Nanobody design against a Thalassotalea DUF2141 protein

The surface the nanobody covers is a set of beta strands and neighbouring loops, where aromatic and aliphatic side chains mix with charged ones. It belongs to a DUF2141 domain-containing protein from Thalassotalea, and the sequence may represent just one domain.

Target: MKIKLTIATTLLTLSANVFSHSLQLEIREVKSNQGKILAQLFKGESNYQANKPMMAQQSMAKEGTLILTFSNLENGEYAIRYFHDENSDNQLATNLIGIPTEGYGYSNNAKGNFGPAKYQDMKVSIVDSDVITHSTVIY

Starting nanobody: EVQLVESGGGLVQAGGSLRLFCAASGFISSFKPAAWLRQAPGKRREWVALIRPFDITSYADSVKDRFTISRDNAKNTVSLQMNSLKPEDTAIYFCARVISRTDVLWGQGTQVTVSS

Folding the sequences together gives this model.
């Protein structure tokens, strides 16, 4: 005597589409292959003004153009600042004349006048899509 | 022309503290690195502390955890807090500001003498 077993269809679970988006910073006119680029990402103006980064990235420097990617970002406003640490081992070169001028910059190619760039000039908005911003290094 | 002037040096007993100041006579952007270096008698000048853009700091191993470099943009100064001083810290201390890849401004130096 065989019992027929009816298999219930598996319930499909729909994940909420809280996407992790990416923000790419294209850093242009990097002067040398020496050292690293160090970057800080801020979510929102209050965190920028408070010097509270959400995350940081670093990459080996590449002369010319370098792309840094910040991943797993929700919708919102962001700002990035970075500098070129041409002496990346956290030791100054033992030559005192050769302390490099550190290159630096901000998202949205923002510039500062007598201080850091303003958040308003740096901000980049993620609205349901990946975003690319650029910056030309200031040496 | 911008000039750098160091102050705050002097004679101090081992274990003591001093704070050095570096004042600029004109505006220098906080986006340019500033450094403290020192030269002991008969020795080469060596770097001590560096402050980079965004107030990121680095120290020579010999002074790490004892010295603190800081910047006051409102007063246009860079300072070096020196704690737990040792006789081997005896040197002339110089402030330096990087202007370009080829130009560094130097102060005249301030003497620090640490006696036992």
């Amino acid at each position: 005597m065989k019992i027929k077993l009816t298999i219930a269809t598996t319930l499909l679970t729909l994940s909420a589409n809280v996407f992790s988006h990416s923000l790419q910073l294209e850093i242009r006119e990097v002067k040398s292959n020496q050292g690293k680029i160090l970057a800080q990402l801020f979510k929102g103006e209050s965190n920028y003004q408070a010097n509270k980064p959400m995350m940081a990235q670093q990459s080996m420097a590449k002369e010319g153009t370098l792309i840094l990617t910040f991943s797993n970002l929700e919708n919102g406003e962001y700002a990035i600042r970075y500098f070129h640490d041409e002496n990346s081992d956290n030791q100054l070169a033992t030559n005192l004349i050769g302390i490099p001028t550190e290159g630096y910059g901000y998202s949205n190619n923002a510039k500062g006048n007598f201080g850091p760039a303003k958040y308003q000039d740096m901000k980049v908005s993620i609205v349901d899509s990946d975003v690319i911003t650029h910056s030309t290094v200031i040496y | 022309e911008v000039q750098l002037v160091e102050s705050g040096g002097g004679l101090v007993q081992a274990g003591g503290s001093l704070r050095l100041f570096c004042a600029a006579s004109g505006f220098i952007s906080s986006f340019k690195p500033a450094a403290w270096l020192r030269q002991a008698p008969g020795k080469r000048r060596e770097w001590v502390a560096l402050i980079r853009p965004f107030d990121i700091t680095s120290y020579a191993d010999s002074v790490k955890d004892r010295f603190t470099i800081s910047r006051d943009n409102a007063k246009n100064t860079v300072s070096l807090q020196m704690n737990s001083l040792k006789p081997e810290d005896t040197a002339i201390y110089f402030c330096a500001r990087v202007i370009s890849r080829t130009d560094v401004l130097w102060g005249q130096g301030t003497q620090v003498t640490v006696s036992s």

All structures and effects here come from computation, with outcomes judged by interface scores rather than experiment. Numbering runs sequentially along each chain, not by an antibody scheme. Each candidate changes the nanobody of the working design, the best so far, and is compared with it. The start has no reliably modelled pose, so its contacts are unknown.

Problem: What does P33A do, replacing a rigid proline in CDR1?

Solution: Computed binding goes down, and the change is dropped. Alanine frees the backbone, but no dependable pose emerges to explain the loss.

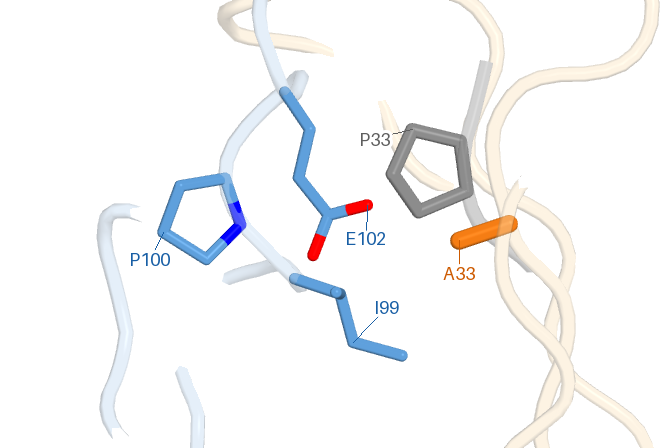
P33A near target Ile99, Pro100 and Glu102, with the old side chain gray, the new one orange and target residues blue, as in all close-ups. Here and below, any dashes link polar atoms that lie close in one sampled model; only those that persist from model to model count as bonds in the text.

Problem: K32R exchanges one positive side chain for another in CDR1. Does it matter?

Solution: The candidate is about level by the score and is not kept. Arg32 is modelled hydrogen bonding to the backbone of target Tyr139, which apparently is not enough here.

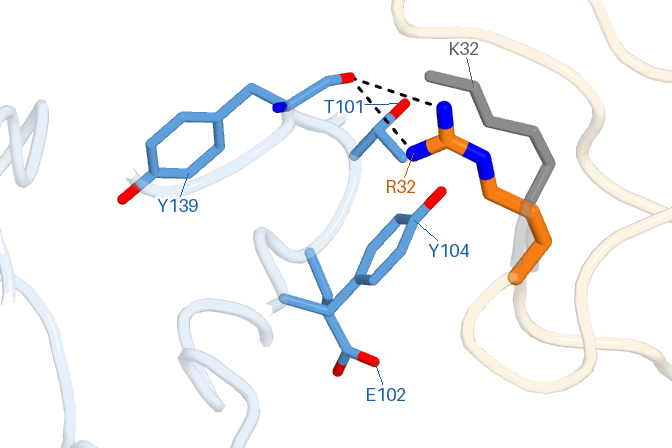
K32R beside target Glu102, Tyr104 and Tyr139.

Problem: How does CDR2 take R52Y and S58Q together, losing a charge and lengthening a polar side chain?

Solution: The pair is inferior by the score. The pose remains uncertain, and neither change can be blamed separately.

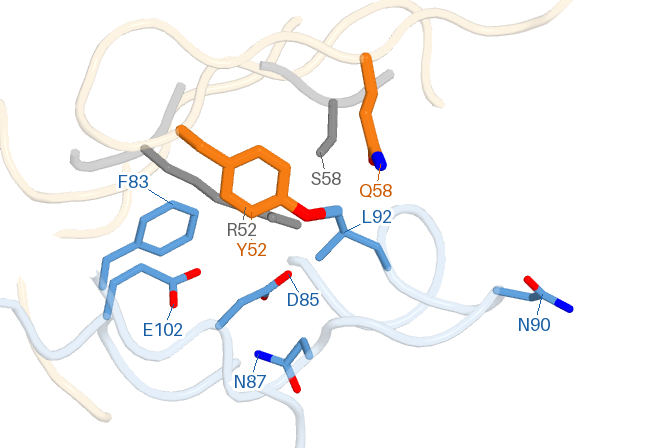
R52Y and S58Q with target Phe83, Asp85 and Glu102.

Problem: What if V98M puts a longer, more flexible hydrophobic side chain in CDR3?

Solution: Computed binding holds roughly steady, with the placement still unresolved. Valine stays.

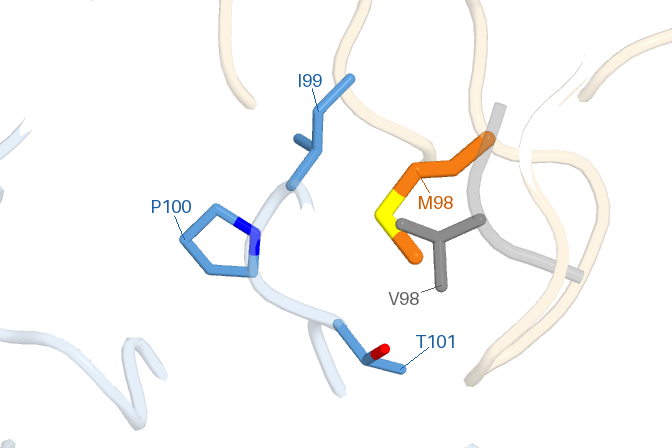
V98M near target Ile99, Pro100 and Thr101.

Problem: L50H makes a CDR2 leucine polar, while R101Y makes a CDR3 arginine aromatic. What follows?

Solution: The score hardly moves, and neither is adopted. Without a trustworthy pose, two neutral changes cannot be told from two that cancel.

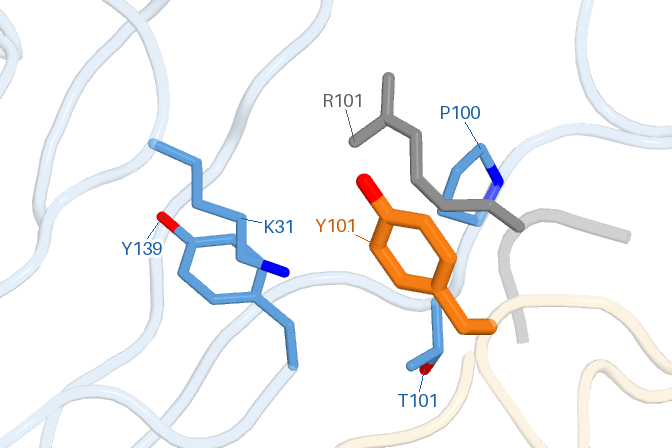
R101Y near target Lys31 and Tyr139, with the old binder laid onto the new pose.

Problem: Can leucine stand in for a CDR2 phenylalanine, as in F54L?

Solution: Down goes computed binding. No reliable contacts are available, though the loss suggests that the ring offers something a smaller hydrophobic group lacks.

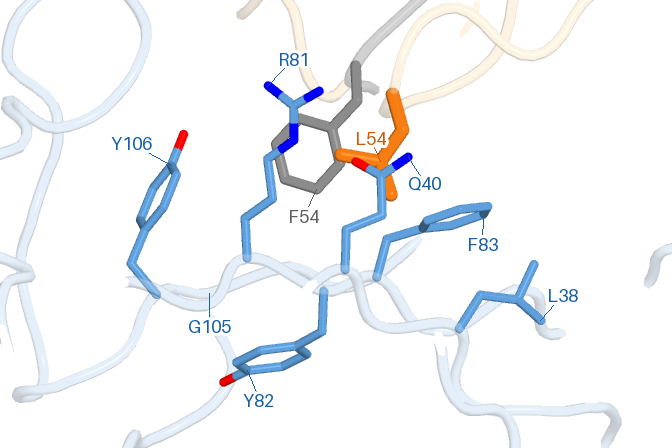
F54L among target Leu38, Gln40, Arg81 and Phe83.

Problem: What comes of R52N, which puts a short, neutral amide in CDR2?

Solution: By the score it is inferior, and the pose stays unsettled. Arginine's reach or its charge may be missed.

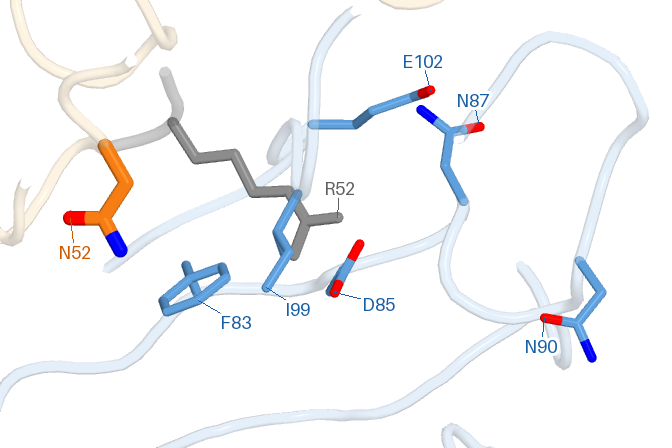
R52N near target Phe83, Asp85 and Glu102.

Problem: How does a hydrophobic ring fare at the same position, with R52F?

Solution: Computed binding falls, again with no firm pose. Three uncharged replacements have now appeared in losing candidates, hinting that the positive charge matters. The start remains the working design.

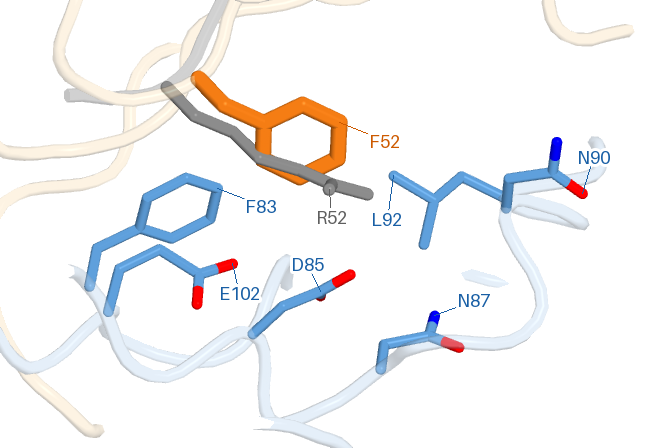
R52F near target Phe83, Asp85 and Glu102.

Problem: What happens when F31M, trading a CDR1 ring for a flexible chain, is combined with P33A?

Solution: Computed binding goes up, and both changes enter the working design, which now has a defined pose. Met31 rests against target Tyr104, and the backbone of Ala33 hydrogen bonds to target Glu102. Proline lacks the backbone NH to donate such a bond. Yet P33A alone lost ground, so the gain appears to need methionine, by itself or in concert with alanine.

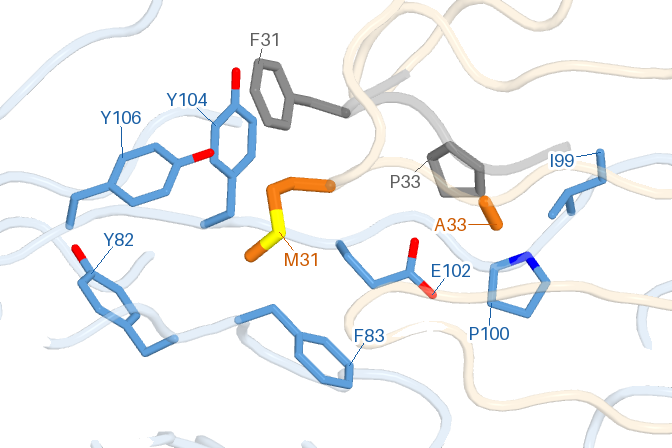
F31M and P33A with target Tyr82, Glu102 and Tyr104.

Problem: Phe54 now lies against target Leu38, Ala39, Gln40, Arg81, Tyr82 and Phe83. What does F54E do?

Solution: Computed binding drops steeply, and the pose becomes uncertain again. Arg81 might seem a partner for glutamate, but the patch probably needs a broad nonpolar face and penalizes a buried charge.

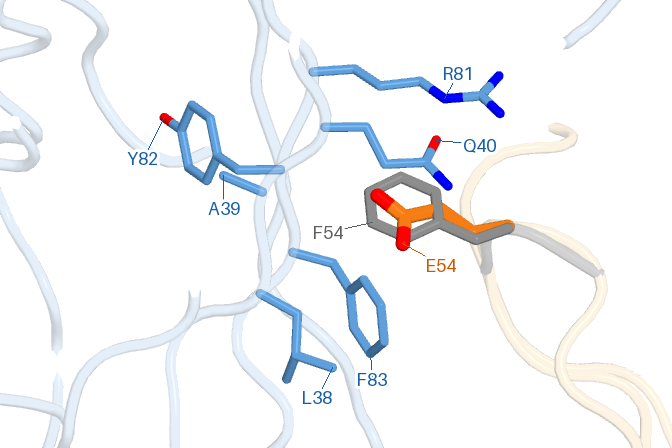
F54E at target Leu38, Gln40, Arg81 and Phe83, with the variant laid onto the earlier design's pose.

Problem: Lys32 hydrogen bonds to the backbone of target Glu102 and Tyr139 and leans on Tyr104. How does K32R fare in this setting?

Solution: This time it is superior by the score and is carried forward. Arginine keeps the same partners, so the contacts alone do not explain the gain. Its flat guanidinium group may fit them better now that the neighbouring residues have changed.

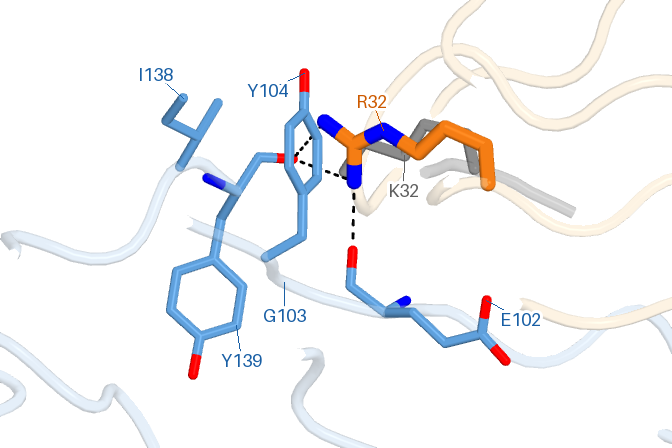
K32R with target Glu102, Tyr104 and Tyr139.

Problem: Phe27 in CDR1 covers target Phe114, Gly115 and Pro116, while Phe54 occupies its patch around target Phe83. What if F27V and F54M replace both rings?

Solution: The candidate is far inferior by the score. Val27 reaches only Phe114, Met54 retains the old partners, and nanobody Leu50 loses contact with target Pro100. Reduced aromatic packing is a plausible cause, but the cost cannot be divided between the changes.

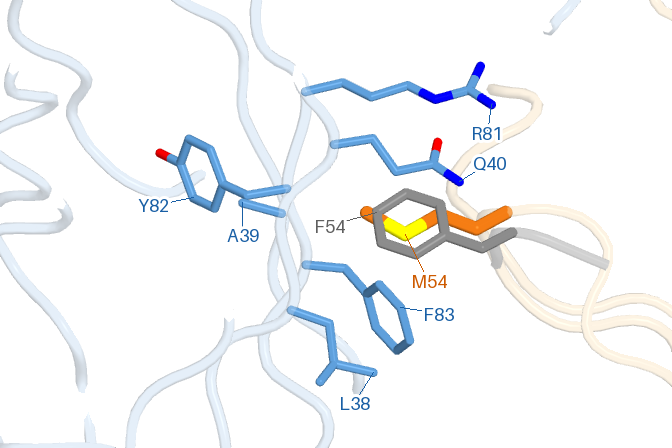
F54M among target Leu38, Gln40, Arg81 and Phe83.

Problem: What does F27T do alone, at the contact with target Phe114, Gly115 and Pro116?

Solution: Computed binding declines, so phenylalanine stays. Like valine, threonine touches only Phe114. A short side chain seems unable to span this loop, whose glycine and proline offer a good seat for a ring.

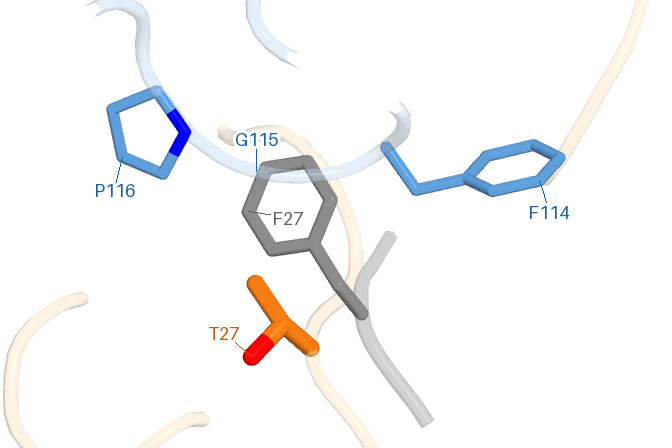
F27T facing target Phe114, Gly115 and Pro116.

Problem: Arg52 forms salt bridges with target Asp85 and Glu102. What is the effect of R52K?

Solution: Computed binding rises, and lysine joins the working design. It keeps only the Asp85 bridge but packs against target Phe83 and Asp85, while nanobody Pro53 loses touch with Glu102. Together with the earlier replacements, this suggests that the site wants a positive charge and fits the slimmer one better.

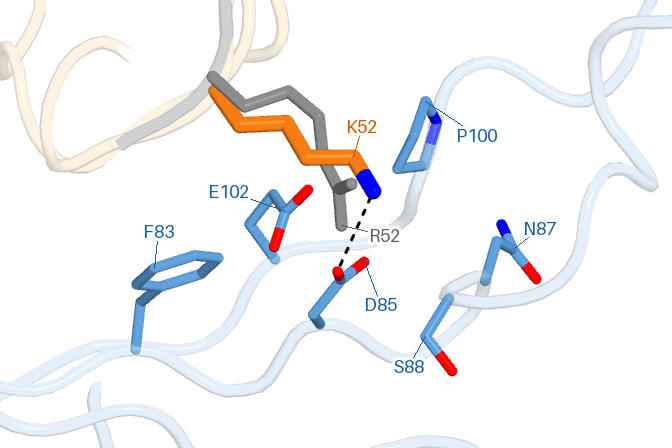
R52K with target Phe83, Asp85 and Glu102.

Problem: Pro53 in CDR2 sits against target Phe83. What does P53E bring?

Solution: It brings a large fall in computed binding. Glu53 still touches Phe83 but also presses against target Glu102. Repulsion between the two acids is a likely cause, perhaps compounded by losing proline's hold on the loop's shape.

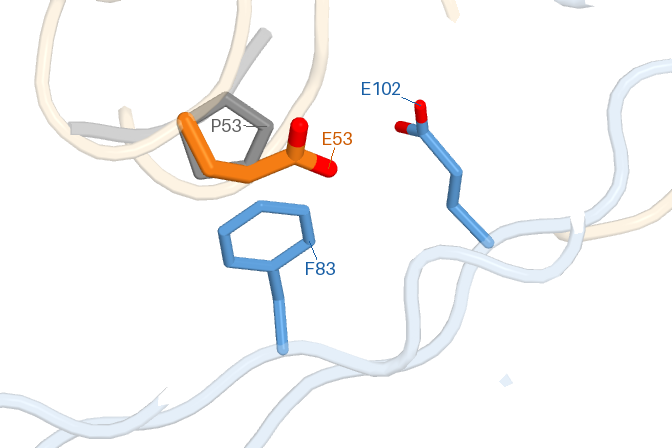
P53E beside target Phe83 and Glu102.

Problem: Met31 nestles among target Arg81, Tyr82, Tyr104 and Tyr106. What if M31F restores the original ring?

Solution: By the score, the reversal is much inferior. Phe31 gains Phe83 and loses Tyr106, keeping the other partners. The rigid ring probably fits this space less well, which supports a role for methionine in the earlier gain.

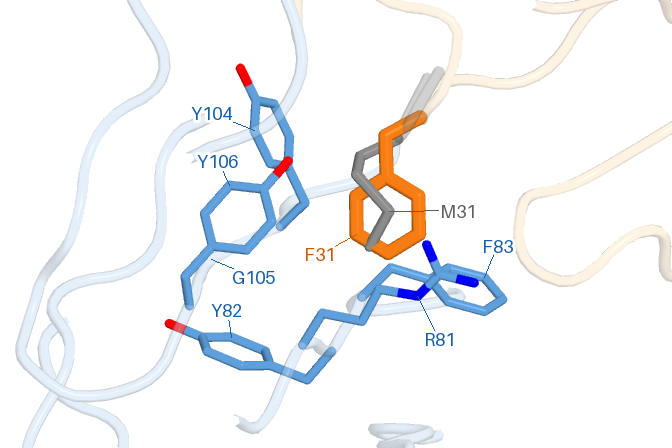
M31F among target Arg81, Phe83, Tyr104 and Tyr106.

Problem: How does M31I, similar in size to methionine, do among those same target residues?

Solution: Computed binding goes down sharply, and Met31 stays. Isoleucine contacts only Tyr104. Elsewhere, nanobody Phe54 loses target Ala39 and Pro53 regains target Glu102. As both a ring and a branched chain fare poorly, the site seems to call for length and flexibility as well as hydrophobicity.

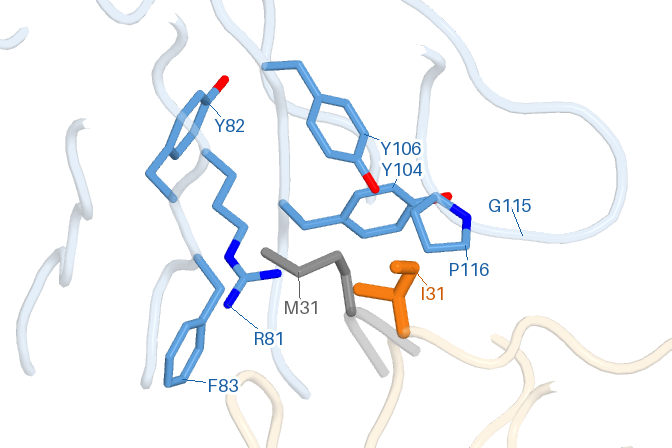
M31I near target Arg81, Tyr82, Tyr104 and Tyr106.

Problem: Ser30 in CDR1 has no consistent target contact, and Val98 packs against target Ile99. What do S30D and V98N do together?

Solution: The pair is superior by the score, and both are kept. Asp30 only grazes target Arg81, whereas Asn98 hydrogen bonds to the backbone of target Pro100 and to Glu102, against which it also packs. Target Glu102 gains a salt bridge and packing from Arg32, plus a hydrogen bond from the Ala33 backbone. Nanobody Leu50 and Arg101 lose contact with target Leu92 and Thr101, respectively. The richer polar network may explain the gain, though neither change is tested alone.

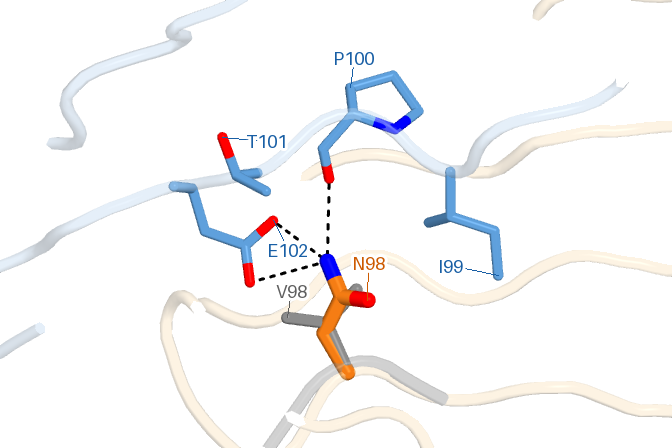
V98N with target Ile99, Pro100 and Glu102.

This candidate is the best overall. It carries S30D, F31M, K32R, P33A, R52K and V98N, is far superior to the start by the score, and has a confidently predicted interface.

Final nanobody: EVQLVESGGGLVQAGGSLRLFCAASGFISDMRAAAWLRQAPGKRREWVALIKPFDITSYADSVKDRFTISRDNAKNTVSLQMNSLKPEDTAIYFCARNISRTDVLWGQGTQVTVSS

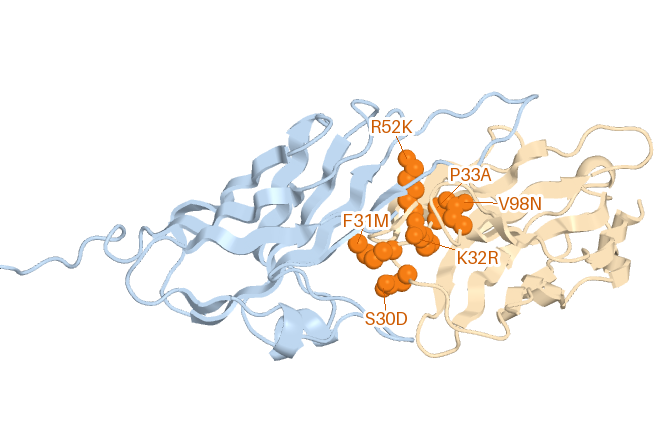
The final complex, with the target pale blue, the binder pale orange and side chains that differ from the start as orange spheres.

The predictions favor three nonpolar anchors on the binder: Phe54 on the target strands around Leu38 and Phe83, Phe27 across the target's Phe114 to Pro116 loop, and a slender Met31 beside target Tyr82 and Tyr104.

They also favor meeting the target's acids with positive charges and hydrogen bond donors. Binder Arg32, the Ala33 backbone and Asn98 converge on target Glu102, while Lys52 pairs with target Asp85. Binder Arg101 bridges to target Glu86 and makes a backbone hydrogen bond with target Tyr139, though its contribution is never isolated.

On the binder, the predictions argue against smaller side chains at 27 and 54, acids at 53 and 54, phenylalanine or isoleucine at 31, and losing the charge at 52. They also favor judging a change in context, since arginine at 32 helps only once its CDR1 neighbours have changed.